# Side-chain swaps in a nanobody against a YraN family protein

The target was a YraN family protein from Rhodanobacteraceae.

Target sequence: MRAAGALFEQRACAELQRAGLKLLDRNYTTRYGEIDLVMLDRDTVAFVEVRHRLTNSHGHAATTVTASKQRKLVQTAELWLATHPYYGNHPCRFDVVSYDGPVDRAEMAWWKQAFDAM

Starting nanobody, numbered sequentially rather than by an antibody scheme: QVQLVESGGGLAKPGGSLRLSCVATGTIFNIFSKGWYRQAPGKDRELVAEIFVLNTTKYADSVKGRFTISRDDAKNAVYLQMSDLKSEDTAVYYCNIQTVPQVGSGLDFTDYWGQGTRVTVSS

Structure prediction before any mutation:
Amino acid sequence: MRAAGALFEQRACAELQRAGLKLLDRNYTTRYGEIDLVMLDRDTVAFVEVRHRLTNSHGHAATTVTASKQRKLVQTAELWLATHPYYGNHPCRFDVVSYDGPVDRAEMAWWKQAFDAM
Amino acid sequence: QVQLVESGGGLAKPGGSLRLSCVATGTIFNIFSKGWYRQAPGKDRELVAEIFVLNTTKYADSVKGRFTISRDDAKNAVYLQMSDLKSEDTAVYYCNIQTVPQVGSGLDFTDYWGQGTRVTVSS
């Protein structure tokens, strides 16, 4: 059985593709951190964090990315852009896709521009 | 072929202000960051301020709240606004652009450096 995190990442990718986004990269890992999905939304590069909580304590907590995690995501995105110069002048944003509940019935939410690069 | 040209240095009194400018000639690919470093007499070169692709910034503790880094992509320029200058800010200031290889080991960051512009703060 695949790990639940990988399953939700694949599900998120499929849902975002159905919404019209194009996959640019996945599981991009650096010494600064990891980005789950890099997607293209028209001319905008979306860096996507996928989260799953088996028991939903609060909706706000499910979508909140800590300041430390935000910093790591931003640093990792900066390296991705530096190594993919075609996209260097594209607008960028950071999205969160959350899944709350059991694997077979988790509720999906997609938070566009969940936080700024600061 | 690429050149970084600094300007804006000079003499200032304590509490004064200066604005340093750096303009890059030519095209630089794979930019990770742009920044300012300084080297005071008898000391090692140190980071002053750095701005990254997504406009996050990093400052040396000694200049936080007094210096501001910014950039203007249309002019291919990076700036350092220096306020509340102190004698310990006296140094040669160098513009830096750090790039990362397209297919890199992560260890092969490449730097471009300017020639430097002198800042002197004295009463």
């Amino acid at each position: 059985m695949r790990a639940a995190g990988a399953l939700f990442e694949q599900r998120a990718c499929a849902e975002l593709q159905r919404a019209g986004l194009k996959l640019l990269d996945r599981n991009y890992t650096t010494r600064y951190g990891e980005i789950d999905l890099v997607m293209l939304d028209r001319d905008t590069v979306a860096f996507v964090e996928v989260r799953h909580r088996l028991t939903n304590s609060h909706g706000h907590a499910a979508t909140t990315v800590t300041a430390s995690k935000q910093r790591k995501l931003v640093q990792t995105a900066e390296l991705w852009l530096a190594t993919h110069p075609y996209y260097g002048n594209h607008p960028c944003r950071f999205d969160v896709v959350s899944y709350d509940g059991p694997v077979d019935r988790a509720e999906m939410a997609w938070w566009k521009q969940a936080f700024d690069a600061m | 072929q690429v050149q970084l040209v600094e300007s804006g240095g000079g003499l200032a009194k304590p509490g004064g202000s200066l604005r340093l400018s750096c303009v890059a000639t030519g095209t630089i690919f794979n930019i990770f960051s742009k920044g300012w470093y300084r080297q005071a007499p008898g000391k090692d070169r140190e980071l002053v301020a750095e701005i990254f692709v997504l406009n996050t910034t990093k400052y040396a503790d000694s200049v936080k709240g007094r210096f501001t880094i910014s950039r203007d992509d249309a002019k291919n320029a990076v700036y350092l606004q220096m306020s509340d200058l102190k004698s310990e800010d006296t140094a040669v200031y160098y513009c830096n652009i750090q790039t990362v290889p397209q297919v890199g080991s992560g260890l092969d960051f490449t730097d471009y450096w300017g020639q430097g512009t002198r800042v002197t703060v004295s009463s």

All structures and changes in binding reported here were predicted, not measured.

## 1. p.Phe32Met and p.Val100Asp

These swaps likely made the nanobody a far looser binder than the starting design. Its Phe32 had rested against target Tyr32, Glu78, Leu79 and Ala82, and its Val100 against Leu79, Ala82 and Thr83. The variant could not be placed reliably. A carboxylate may have suited this largely nonpolar helix face poorly, although neither swap was tested alone.

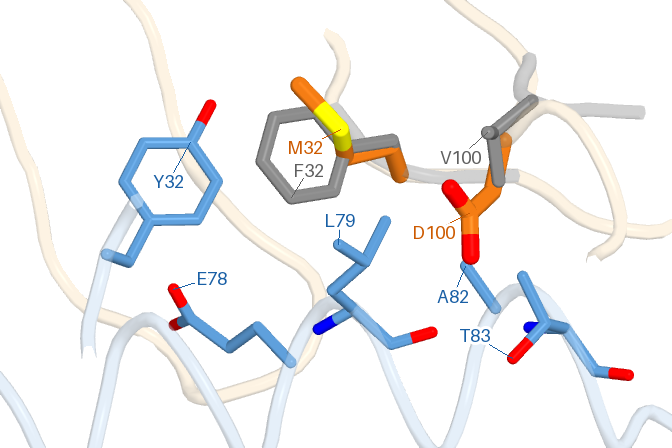
p.Phe32Met and p.Val100Asp overlaid on the earlier pose, with old side chains gray, new ones orange, and target Tyr32, Glu78, Leu79, Ala82 and Thr83 blue. Dashes in these pictures mark polar contacts in a single prediction; a bond that most other predictions lack is treated as absent in the text.

## 2. p.Asn55Ala and p.Pro101Thr

Against the starting design, this pair had a large advantage in predicted binding and was carried forward. Binder Ala55 grazed target Glu78, as asparagine had, and also Met118, while Thr101 brushed target Thr83 where proline had made no lasting contact. Binder Val53 and Leu107 gained contacts with target Glu78 and Thr30, respectively, whereas Phe32 and Phe109 lost target Tyr32 and Arg31. The benefit may have come from the loops settling differently.

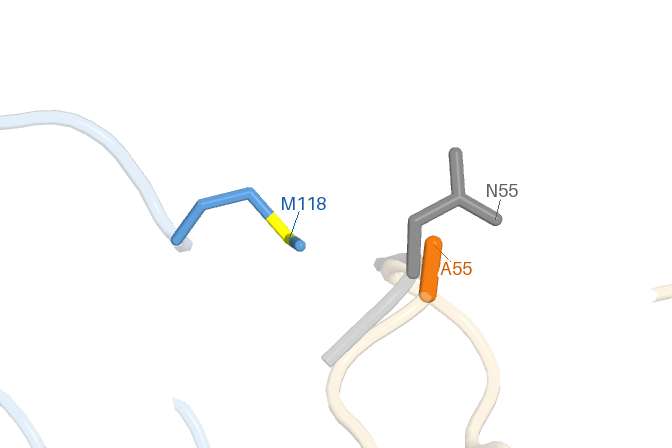
p.Asn55Ala beside target Met118.

## 3. p.Val53Arg and p.Leu54Trp

This design, set against the best design so far, was a much weaker predicted binder. Binder Val53 had lain against target Glu78 and Leu81. Binder Leu54 had nestled among target Glu78, Leu81, Cys92, Phe94 and Ala117, its backbone hydrogen-bonded to Glu78. No dependable pose emerged, perhaps because the larger side chains did not fit this mostly hydrophobic pocket.

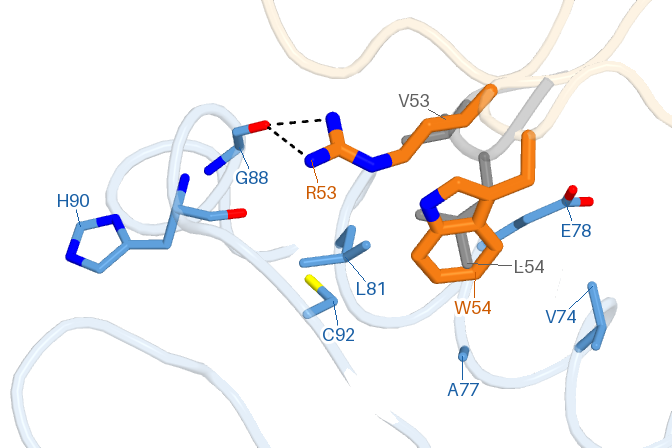
p.Val53Arg and p.Leu54Trp near target Glu78, Leu81 and Cys92.

## 4. p.Phe52Tyr and p.Thr56Ile

These swaps likely loosened binding greatly relative to the best design so far. Binder Tyr52 met target Glu78 as phenylalanine had. Binder Thr56 had hydrogen-bonded to Glu78 and leaned on target Ala117, but isoleucine only skimmed these and Val74, and binder Leu54 also lost Ala117. Removing the threonine hydroxyl plausibly cost the carboxylate a useful partner.

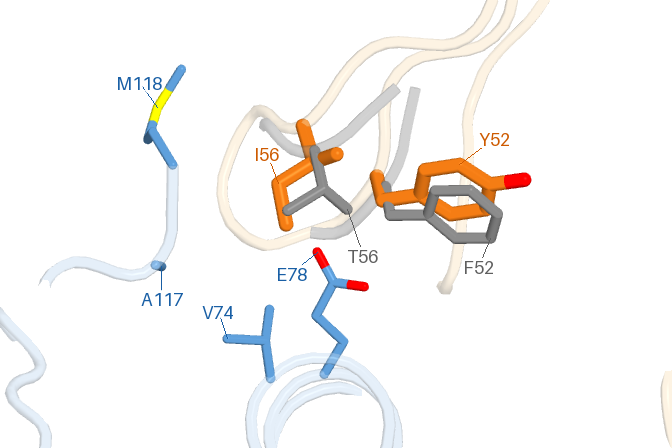
p.Phe52Tyr and p.Thr56Ile with target Val74, Glu78, Ala117 and Met118.

## 5. p.Leu54Lys and p.Ala55Tyr

Between this pair and the best design so far, the predicted advantage lay heavily with the latter. Binder Lys54 kept its backbone bond to target Glu78 and hydrogen-bonded to the backbone of Gly88 and His90, but gave up Phe94 and Ala117. Binder Tyr55 spread over those two residues and their neighbours, and the loop formed further backbone bonds to Glu78. The richer contacts did not explain the loss, though partly burying a lysine may have been costly.

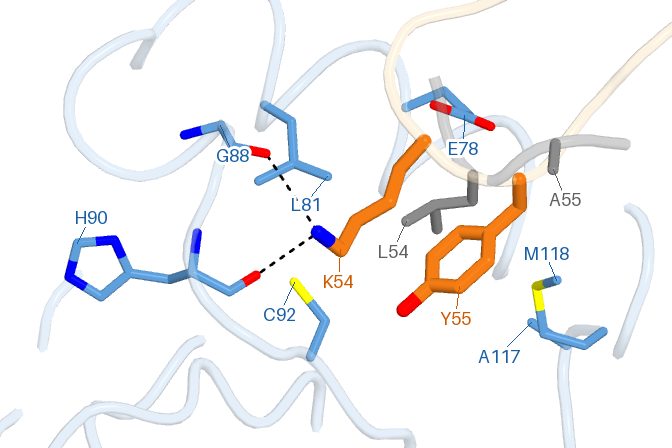
p.Leu54Lys and p.Ala55Tyr among target Glu78, Leu81, Gly88, His90 and Ala117.

## 6. p.Phe32Leu and p.Ser105Pro

This design was a stronger predicted binder than the best design so far, and both swaps were kept. Binder Leu32 covered target Glu78, Leu79 and Ala82 just as phenylalanine had, so an aromatic ring appeared unnecessary. Binder position 105 had no persistent target contact before or after. Proline may have stiffened CDR3, but the unchanged contacts left the gain unexplained.

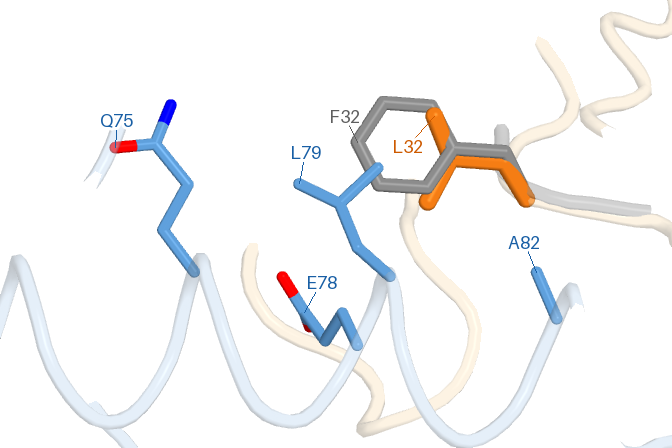
p.Phe32Leu with target Gln75, Glu78, Leu79 and Ala82.

## 7. p.Phe52Tyr and p.Leu54Pro

Together these swaps likely produced a far looser binder than the best design so far. The model found no trustworthy arrangement for the complex. Proline lacks the amide hydrogen that binder Leu54 presumably donated to target Glu78, and would fill less of the pocket. Binder Tyr52, replacing a phenylalanine that had met Glu78, could also have contributed.

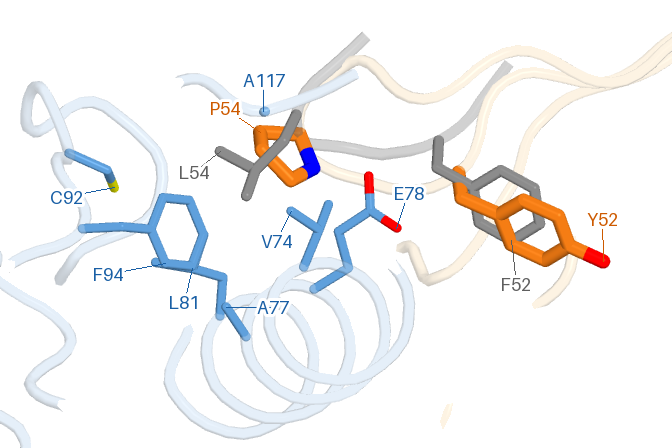
p.Phe52Tyr and p.Leu54Pro overlaid on the earlier pose, near target Glu78, Leu81, Cys92 and Phe94.

## 8. p.Leu54His and p.Thr56Ile

Compared with this pair, the best design so far held a wide advantage in computed binding. The variant's placement was uncertain. Histidine offered a polar ring to the pocket that had held binder Leu54, and isoleucine again removed the hydroxyl of Thr56, a hydrogen-bond partner of target Glu78. Either could have weakened the hold of CDR2.

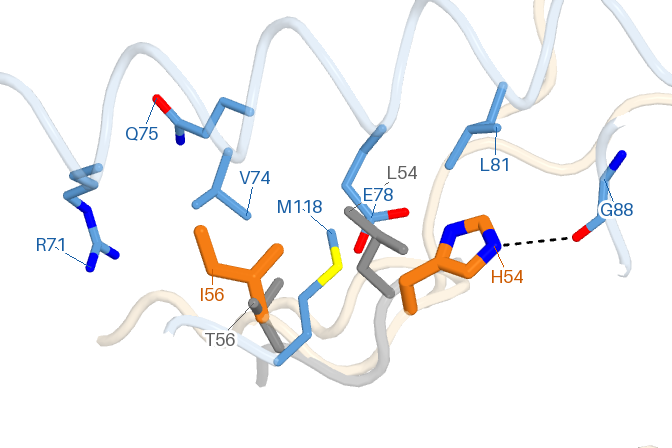
p.Leu54His and p.Thr56Ile near target Val74, Glu78 and Leu81.

## 9. p.Ile31Tyr and p.Phe52Leu

Set against the best design so far, this variant was predicted to bind much more weakly. Binder residue 31 still only grazed target Ala82, and Leu52 still met Glu78. However, binder Leu54 lost its backbone bond to Glu78 and Leu107 left target Thr30, while Asn30 and Val100 gained target Pro85 and Ala82. The Phe52 ring may have helped position CDR2 for that bond.

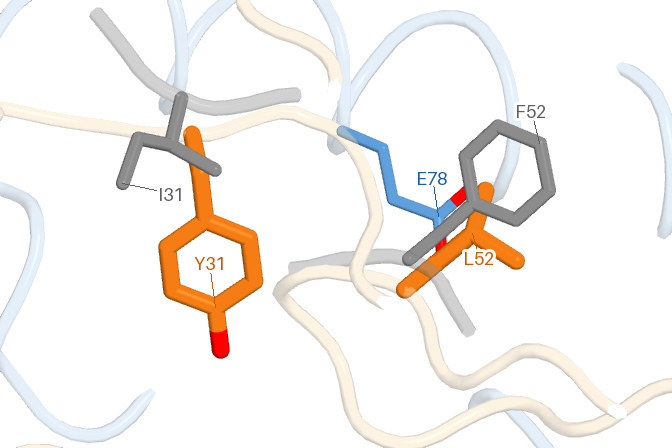
p.Ile31Tyr and p.Phe52Leu with target Glu78.

## 10. p.Asn30Lys and p.Thr101Val

These swaps likely left binding far looser than in the best design so far. Binder Asn30 had hydrogen-bonded to the backbone of target Ala82, whereas lysine bonded to that of Thr83. Binder Val101 brushed Thr83 as threonine had. A short amide may have fitted the helix end better, although the lost hydroxyl at position 101 could also have mattered.

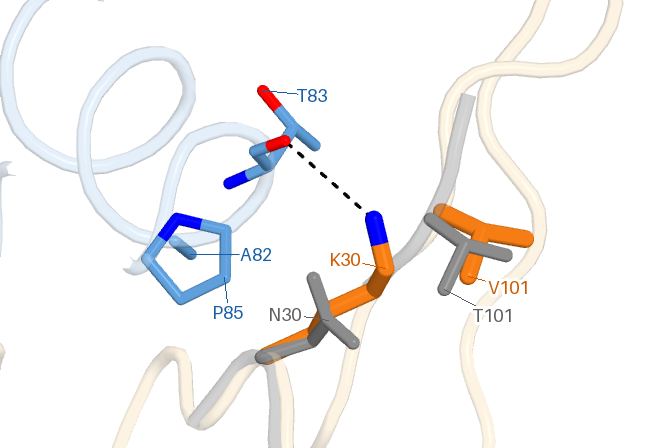
p.Asn30Lys and p.Thr101Val beside target Ala82, Thr83 and Pro85.

## 11. p.Leu54Glu and p.Phe109Val

This pair conceded a large predicted advantage to the best design so far. No convincing binding mode was found. Glutamate would have put a negative charge into the pocket of binder Leu54, beside target Glu78, probably incurring both desolvation and repulsion. Valine might also have fallen short of target Leu79, which binder Phe109 had reached.

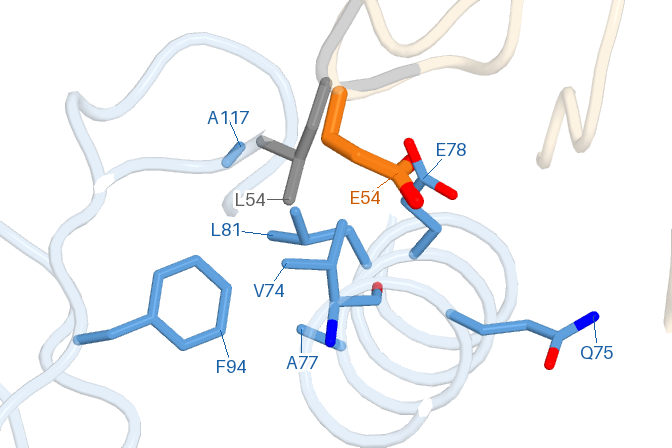
p.Leu54Glu overlaid on the earlier pose, among target Glu78, Leu81, Phe94 and Ala117.

## 12. p.Thr56Ser and p.Thr101Ser

This design was modelled as a much weaker binder than the best design so far. Binder Ser56 kept the hydrogen bond to target Glu78 but lost Ala117, and Ser101 still skimmed target Thr83. Binder Asn30 also lost its bond to target Ala82. Since both hydroxyls remained, one or both threonine methyl groups probably aided packing or loop shape.

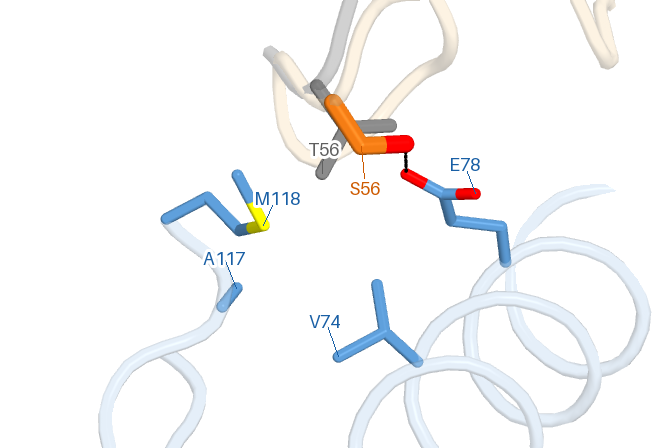
p.Thr56Ser with target Val74, Glu78, Ala117 and Met118.

## 13. p.Gln102His and p.Leu107Glu

These swaps likely made the nanobody bind far more loosely than the best design so far. Binder Leu107 had rested on target Thr30 and Leu79, but glutamate merely brushed them and Arg31. Binder His102 lost glutamine's faint contacts with target Tyr28 and Thr83, although Val103 gained Tyr28. Lost nonpolar contact at position 107 was a plausible cause.

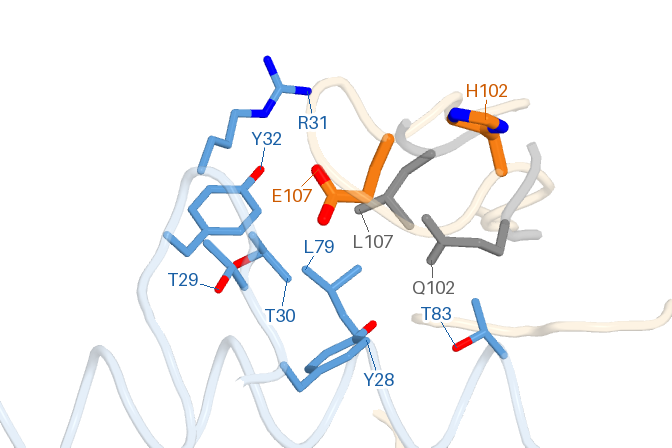
p.Gln102His and p.Leu107Glu near target Tyr28, Thr30, Arg31, Leu79 and Thr83.

## 14. p.Phe29Thr and p.Gln98Arg

Against the best design so far, the predicted advantage went to this pair, which was carried forward. Neither binder position held a lasting target contact before or after, so any effect was presumably indirect, perhaps through loop conformation or overall charge.

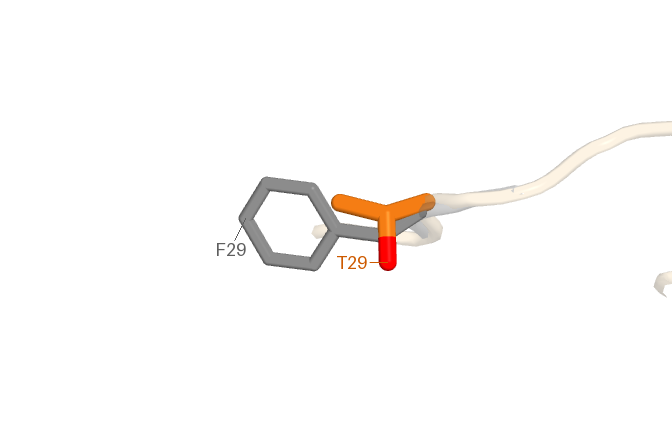
p.Phe29Thr, with no target residue close enough to be drawn.

## 15. p.Asn30Asp and p.Leu107Phe

This variant was a much weaker predicted binder than the best design so far. Binder Asp30 lost the bond to the target Ala82 backbone, as expected if asparagine had been donating to a carbonyl. Binder Phe107 kept target Thr30 and Leu79 and added Tyr32, and binder Val100 gained Ala82. Binder Phe109, however, lost Leu79, possibly crowded out by the new ring.

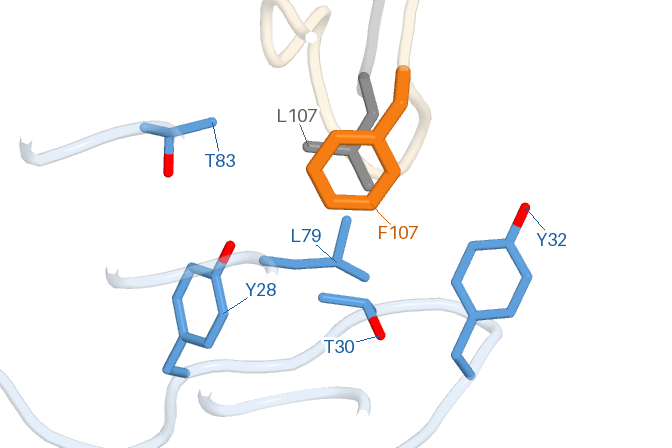
p.Leu107Phe with target Tyr28, Thr30, Tyr32, Leu79 and Thr83.

## The resulting nanobody and the target's preferences

Design 14 was the best overall, with a confidently modelled interface and far better predicted binding than the start. It carried p.Phe29Thr, p.Phe32Leu, p.Asn55Ala, p.Gln98Arg, p.Pro101Thr and p.Ser105Pro.

Final sequence: QVQLVESGGGLAKPGGSLRLSCVATGTITNILSKGWYRQAPGKDRELVAEIFVLATTKYADSVKGRFTISRDDAKNAVYLQMSDLKSEDTAVYYCNIRTVTQVGPGLDFTDYWGQGTRVTVSS

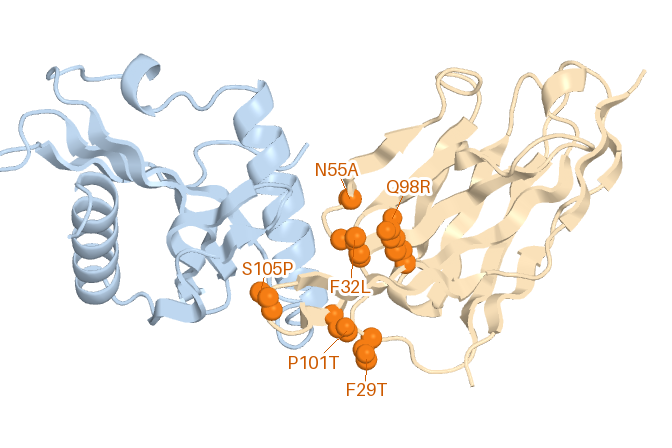
The final complex, with the target pale blue, the binder pale orange and side chains differing from the start as orange spheres.

Because swaps came in pairs, preferences at single positions remained inferences. The predictions favored a CDR2 built around target Glu78 and the adjoining pocket: an aromatic Phe52, aliphatic Val53 and Leu54, and Thr56 with both hydroxyl and methyl. Along the target helix, they favored a short hydrogen-bond donor at binder position 30 and nonpolar side chains at 32, 100, 107 and 109.

Predicted gains came mostly from swaps at or beyond the rim of this interface. The predictions disfavored designs that replaced binder Leu54 or Thr56, or that put a charge at binder position 30, 53, 100 or 107.